The starting design is a 65-residue helical minibinder set against a methylated-DNA--protein-cysteine methyltransferase from Candida, a DNA repair protein.

Target sequence: MKSLYYTIIDTSPFKTMLVLDSQGVLYYASLGSSQLHLQKTLVTDFRRVKEYQLKPLSTIKTDKTEISDTVEKFKQLVANPKEDKQIPVEIIFGTSLQKKVWQHLRRIKPGETRTYKDMADTLGTHSRVIGNCCGANRIAMIIPCHRVLGSSGQVTGYRYGTKIKEYLLNLEKL

Starting design: MREVTEEDYELFKDAFPKFFGLKASEKEWRKLWKAFVNGQLEEVAKYAKVSEDQIRMLFDVFFKQ

Binder helix 1 places F19 against target Y6, L42, V43 and L54. Binder L11 and D14 meet target R47, and binder K18 hydrogen-bonds to the target backbone at V49 and L54. From helix 4, M57 and V61 rest on the target helix around Q39, while Q54 touches target P56. Binder K64, just past that helix, covers target L36. All structures and effects described here come from computer prediction, with nothing measured.

The first candidate swaps F to Q at position 20 and is predicted to diminish binding. Either side chain only grazes target Q53, so the local contact explains little. The cost may lie next door, where binder F19 loses target Y6 and L42.

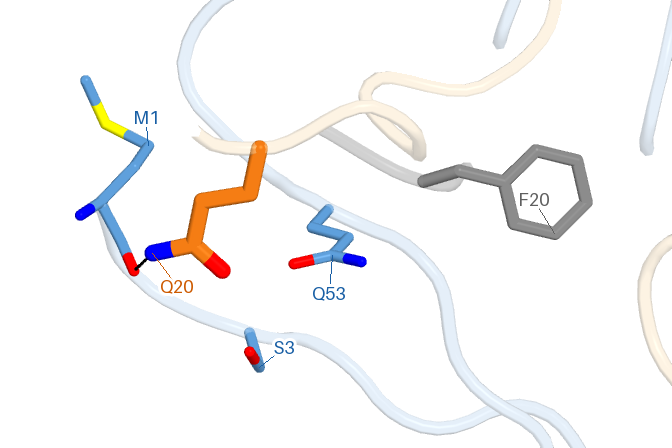
F to Q at position 20 near target M1, S3 and Q53, with the old binder overlaid on the new pose, the old side chain gray, the new one orange and target residues blue. Dashes in these pictures mark polar contacts in a single prediction; the text goes by what most predictions agree on, which may be fewer bonds.

Swapping F to V at position 19 and Q to F at position 65 is predicted to destabilize the complex severely. No reliable binding mode emerges. Valine is probably too short to fill the ring's hydrophobic site, although the other swap, near target L36, may contribute.

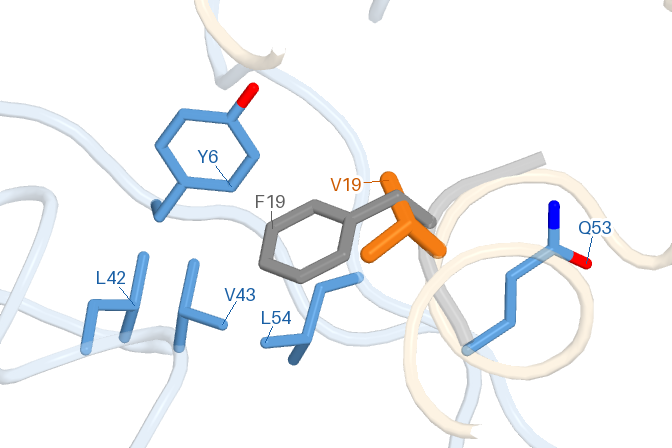
F to V at position 19, overlaid on the earlier pose, with target Y6, L42, V43 and L54.

A candidate with G to F at position 21 and K to H at position 64 comes out far behind in the prediction. F21 reaches target M1, but H64 only brushes target L36, where lysine packed. That looser contact could be responsible, as could the loss of a flexible loop glycine.

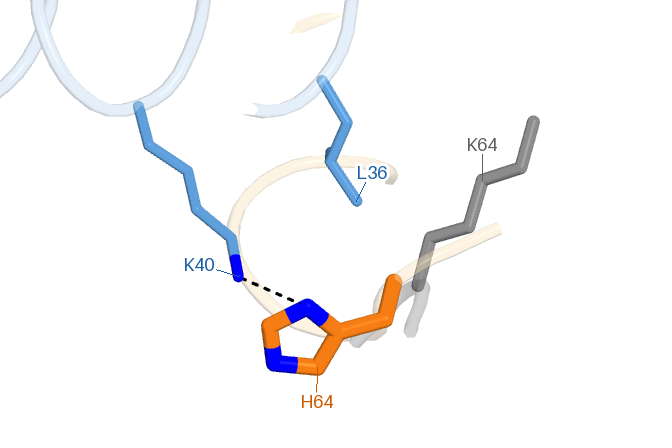
K to H at position 64 beside target L36 and K40.

Changing F to T at position 20 and M to W at position 57 is predicted to boost binding. Methionine packed only against target Q39, whereas the broad tryptophan ring also covers Y6, L42 and V43. T20 adds a hydrogen bond to target Q53 that involves the backbone. Either gain could matter, and this candidate becomes the incumbent, the design on which further swaps are made.

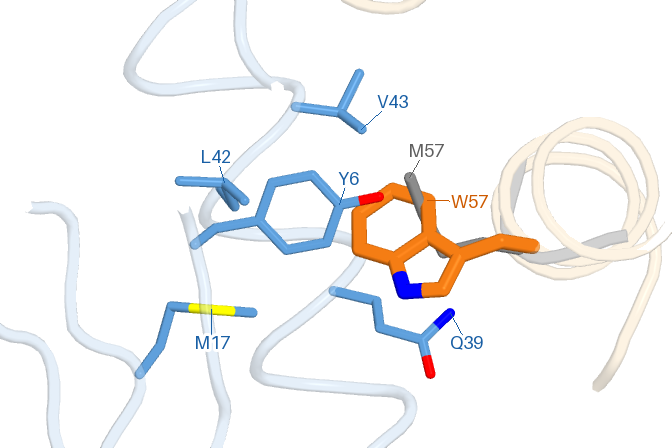
M to W at position 57 among target Y6, M17, Q39, L42 and V43.

With K to P at position 18 and F to M at position 62, predicted binding is essentially unchanged. Proline gives up the hydrogen bond to target V49 but packs against it and keeps the backbone pairing with target L54. M62 makes only glancing contact with target K40. The lysine side chain appears dispensable, though neither swap is retained.

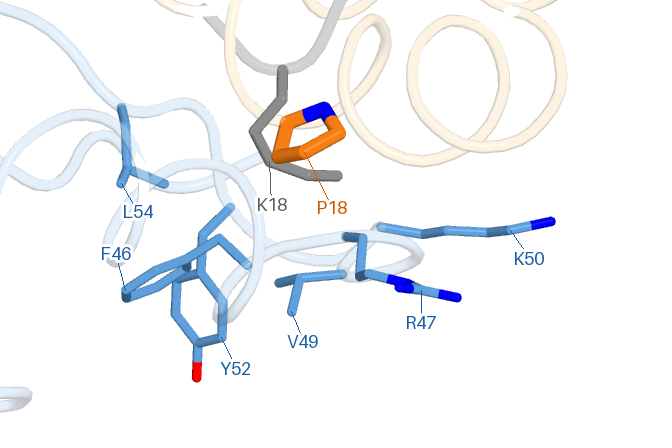
K to P at position 18 with target F46, R47, V49 and L54.

The pairing of D to S at position 14 with G to L at position 21 is predicted to diminish binding sharply. The model cannot place this binder with confidence. Serine cannot form aspartate's salt bridges to target R47 and R48, and leucine may strain the loop near target Q53, but the two effects cannot be separated.

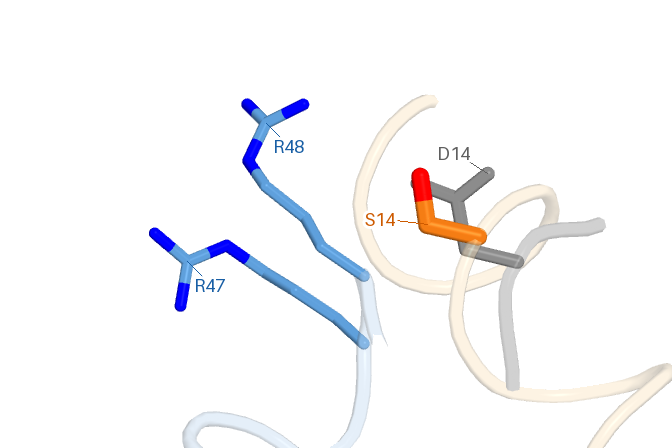
D to S at position 14 beside target R47 and R48.

Swapping Q to R at position 54 and V to A at position 61 is predicted to stabilize the complex. Arginine lies against target P56 as glutamine did. Alanine keeps target Q39 and K40 but releases V43, which binder F62 now contacts. Binder A15 also gains target R47, while D14 loses its salt bridge to it. A smaller side chain may let the helices settle differently, though neither swap is tested alone. Both enter the incumbent.

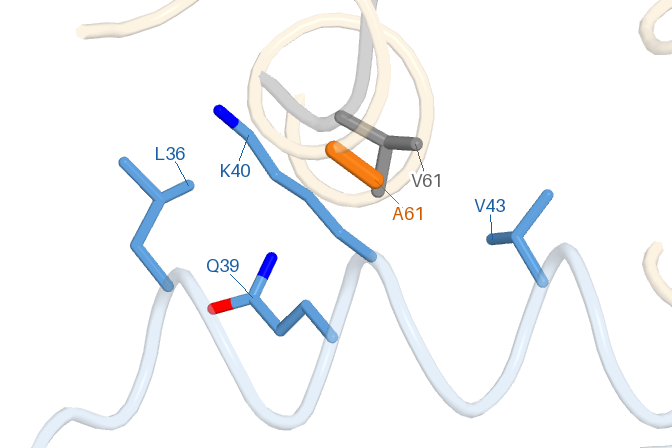
V to A at position 61 facing target L36, Q39, K40 and V43.

Introducing A to Y at position 61 and K to V at position 64 leaves the design far behind in the prediction. Its placement becomes uncertain. Tyrosine may be too bulky so close to target Q39 and K40, and valine lacks the reach of the lysine that lay on target L36.

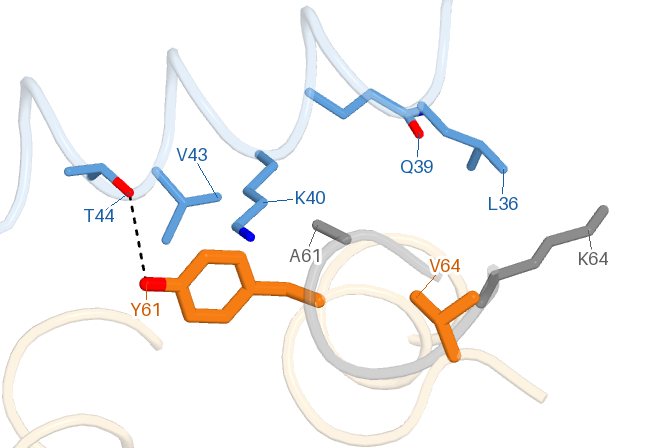
A to Y at position 61 and K to V at position 64, with target L36, Q39, K40 and V43.

The candidate carrying K to E at position 18 and W to Y at position 57 is predicted to destabilize the complex greatly. It has no dependable pose. Tyrosine offers less ring surface to target Y6, L42 and V43, while glutamate reverses a charge beside target R47 to V49. Either could be the cause.

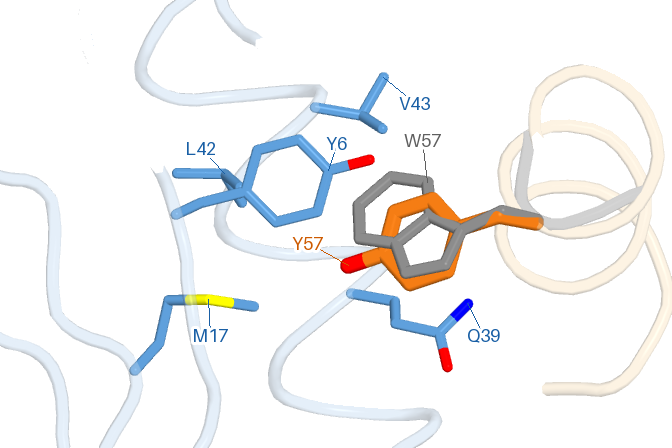
W to Y at position 57, overlaid on the earlier pose, with target Y6, Q39, L42 and V43.

Swapping A to Q at position 15 and D to Q at position 60 is predicted to diminish binding substantially. Q15 hydrogen-bonds to the target backbone at V43 and F46, and Q60 to target Q39. However, binder L11 loses target V43, and D14 loses both its packing on target R47 and its salt bridge to R48. The longer residue at position 15 may displace its neighbours, outweighing the new bonds.

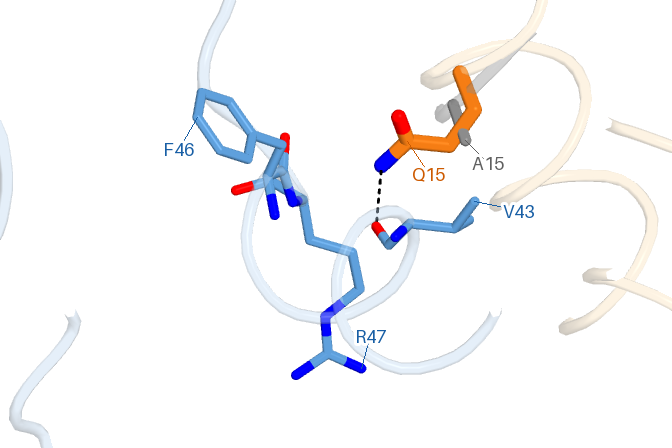
A to Q at position 15 against target V43, F46 and R47.

With F to L at position 19 and K to V at position 64, the candidate comes out far behind in the prediction. The model finds no convincing arrangement. Leucine is hydrophobic but may not span target Y6, L42, V43 and L54 as the ring does. V64 also appeared in an earlier setback, so the cause remains ambiguous.

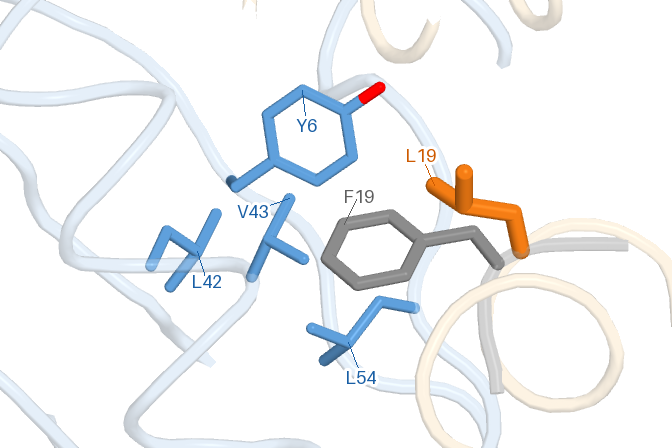
F to L at position 19, overlaid on the earlier pose, with target Y6, L42, V43 and L54.

A single swap, K to V at position 18, is predicted to boost binding. Valine sheds lysine's packing on target R47, R48 and V49 and keeps the backbone bond to target L54. The contacts do not readily explain the gain, though removing a positive charge near two arginines may help. V18 joins the incumbent.

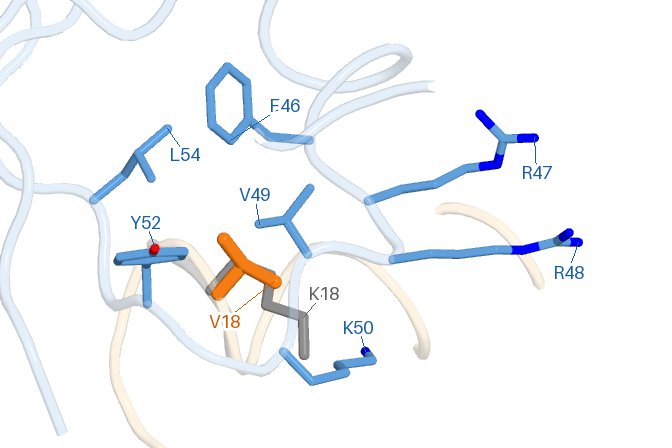
K to V at position 18 with target R47, R48, V49 and L54.

Combining A to P at position 15 with F to N at position 19 is predicted to destabilize the complex markedly. No credible pose remains. Proline may distort helix 1 where alanine met target R47, and asparagine brings a small polar group to the ring's hydrophobic site.

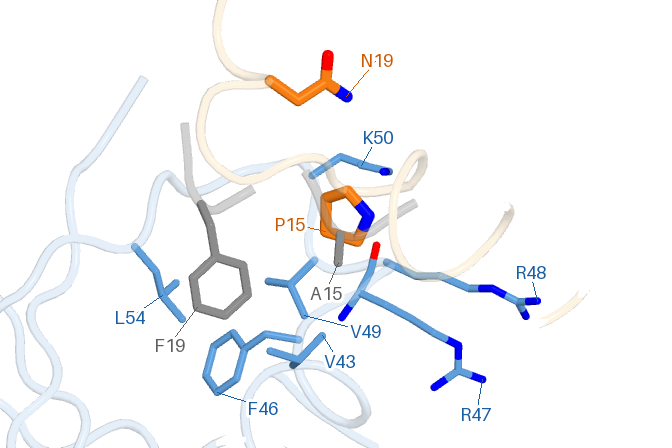
F to N at position 19 and A to P at position 15, overlaid on the earlier pose, with target V43, F46, R47 and L54.

Reverting T to F at position 20 and A to V at position 61 leaves the prediction about level. F20 loses the bond to target Q53, while V61 regains target V43 at the expense of a bond to K40. This suggests that neither T20 nor A61 is essential, and the incumbent stands.

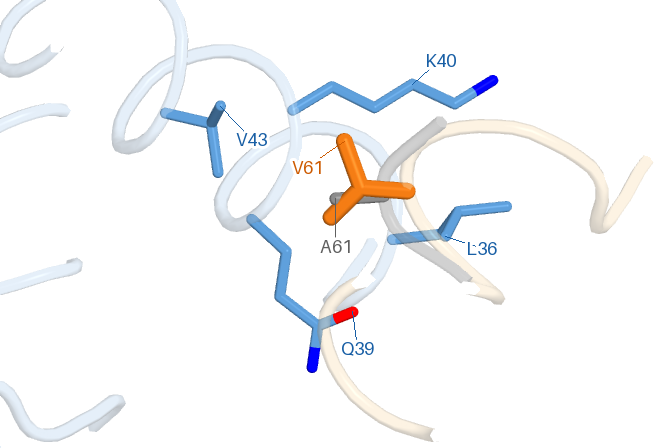
A to V at position 61 facing target L36, Q39, K40 and V43.

Swapping L to G at position 11 and D to A at position 14 also has little effect on predicted binding. Glycine gives up target V43 and scarcely reaches R47. Alanine loses the salt bridge to target R48 but packs against it and bonds backbone to backbone, which may compensate. These swaps are not kept.

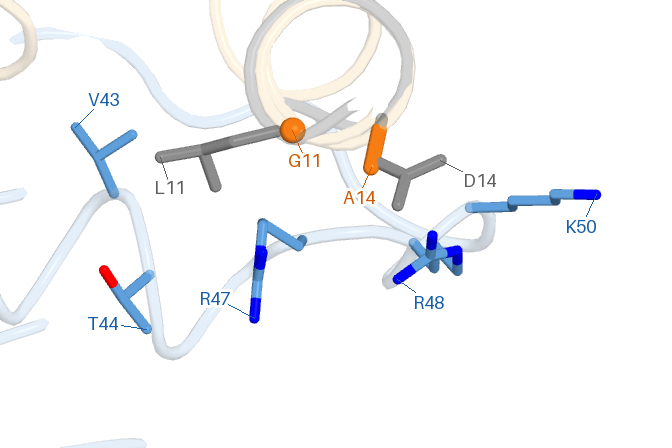
D to A at position 14 and L to G at position 11, with target V43, R47 and R48.

A candidate with D to S at position 14 and W to H at position 57 is predicted to diminish binding heavily. The binder shifts, and the smaller, more polar histidine holds none of tryptophan's contacts with target Y6, Q39, L42 and V43. Serine still touches target R47 but forms no salt bridge. Since A14 was tolerated without one, losing tryptophan is the likelier cause, although serine may contribute.

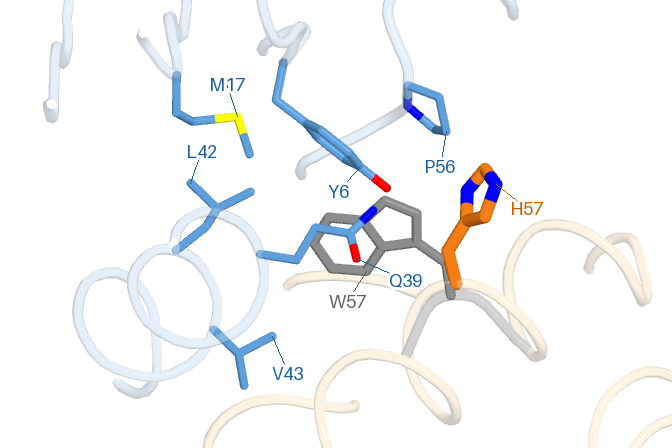
W to H at position 57 with target Y6, Q39, L42 and V43.

The best design carries V18, T20, R54, W57 and A61. It comes out far ahead of the start in the prediction, with a confidently modelled interface.

Final design: MREVTEEDYELFKDAFPVFTGLKASEKEWRKLWKAFVNGQLEEVAKYAKVSEDRIRWLFDAFFKQ

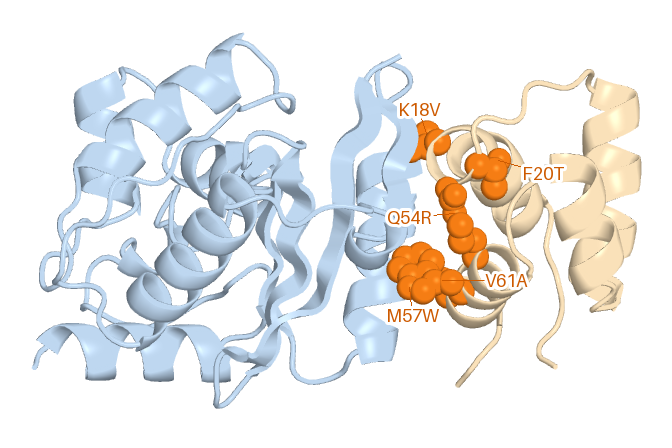
The whole final complex, with the target pale blue, the binder pale orange and side chains that differ from the start as orange spheres.

The predictions favor two large aromatic residues, binder F19 and W57, sharing the hydrophobic patch at target Y6, L42 and V43. Every candidate replacing either falls far behind, although each also carries a second swap. Around this core, they favor backbone pairing between binder position 18 and target L54, with valine preferred to lysine. Compact side chains suit positions 15 (alanine) and 61 (alanine or valine), which lie close to the target helix. Lysine at position 64 and glycine at 21 appear worth keeping, and arginine at 54 fits against target P56. Position 14 accepts aspartate or alanine, so its salt bridge seems optional. The predictions disfavor glutamine at position 20 and, less certainly because the swaps are paired, serine at 14, glutamine or proline at 15, glutamate at 18 and tyrosine at 61.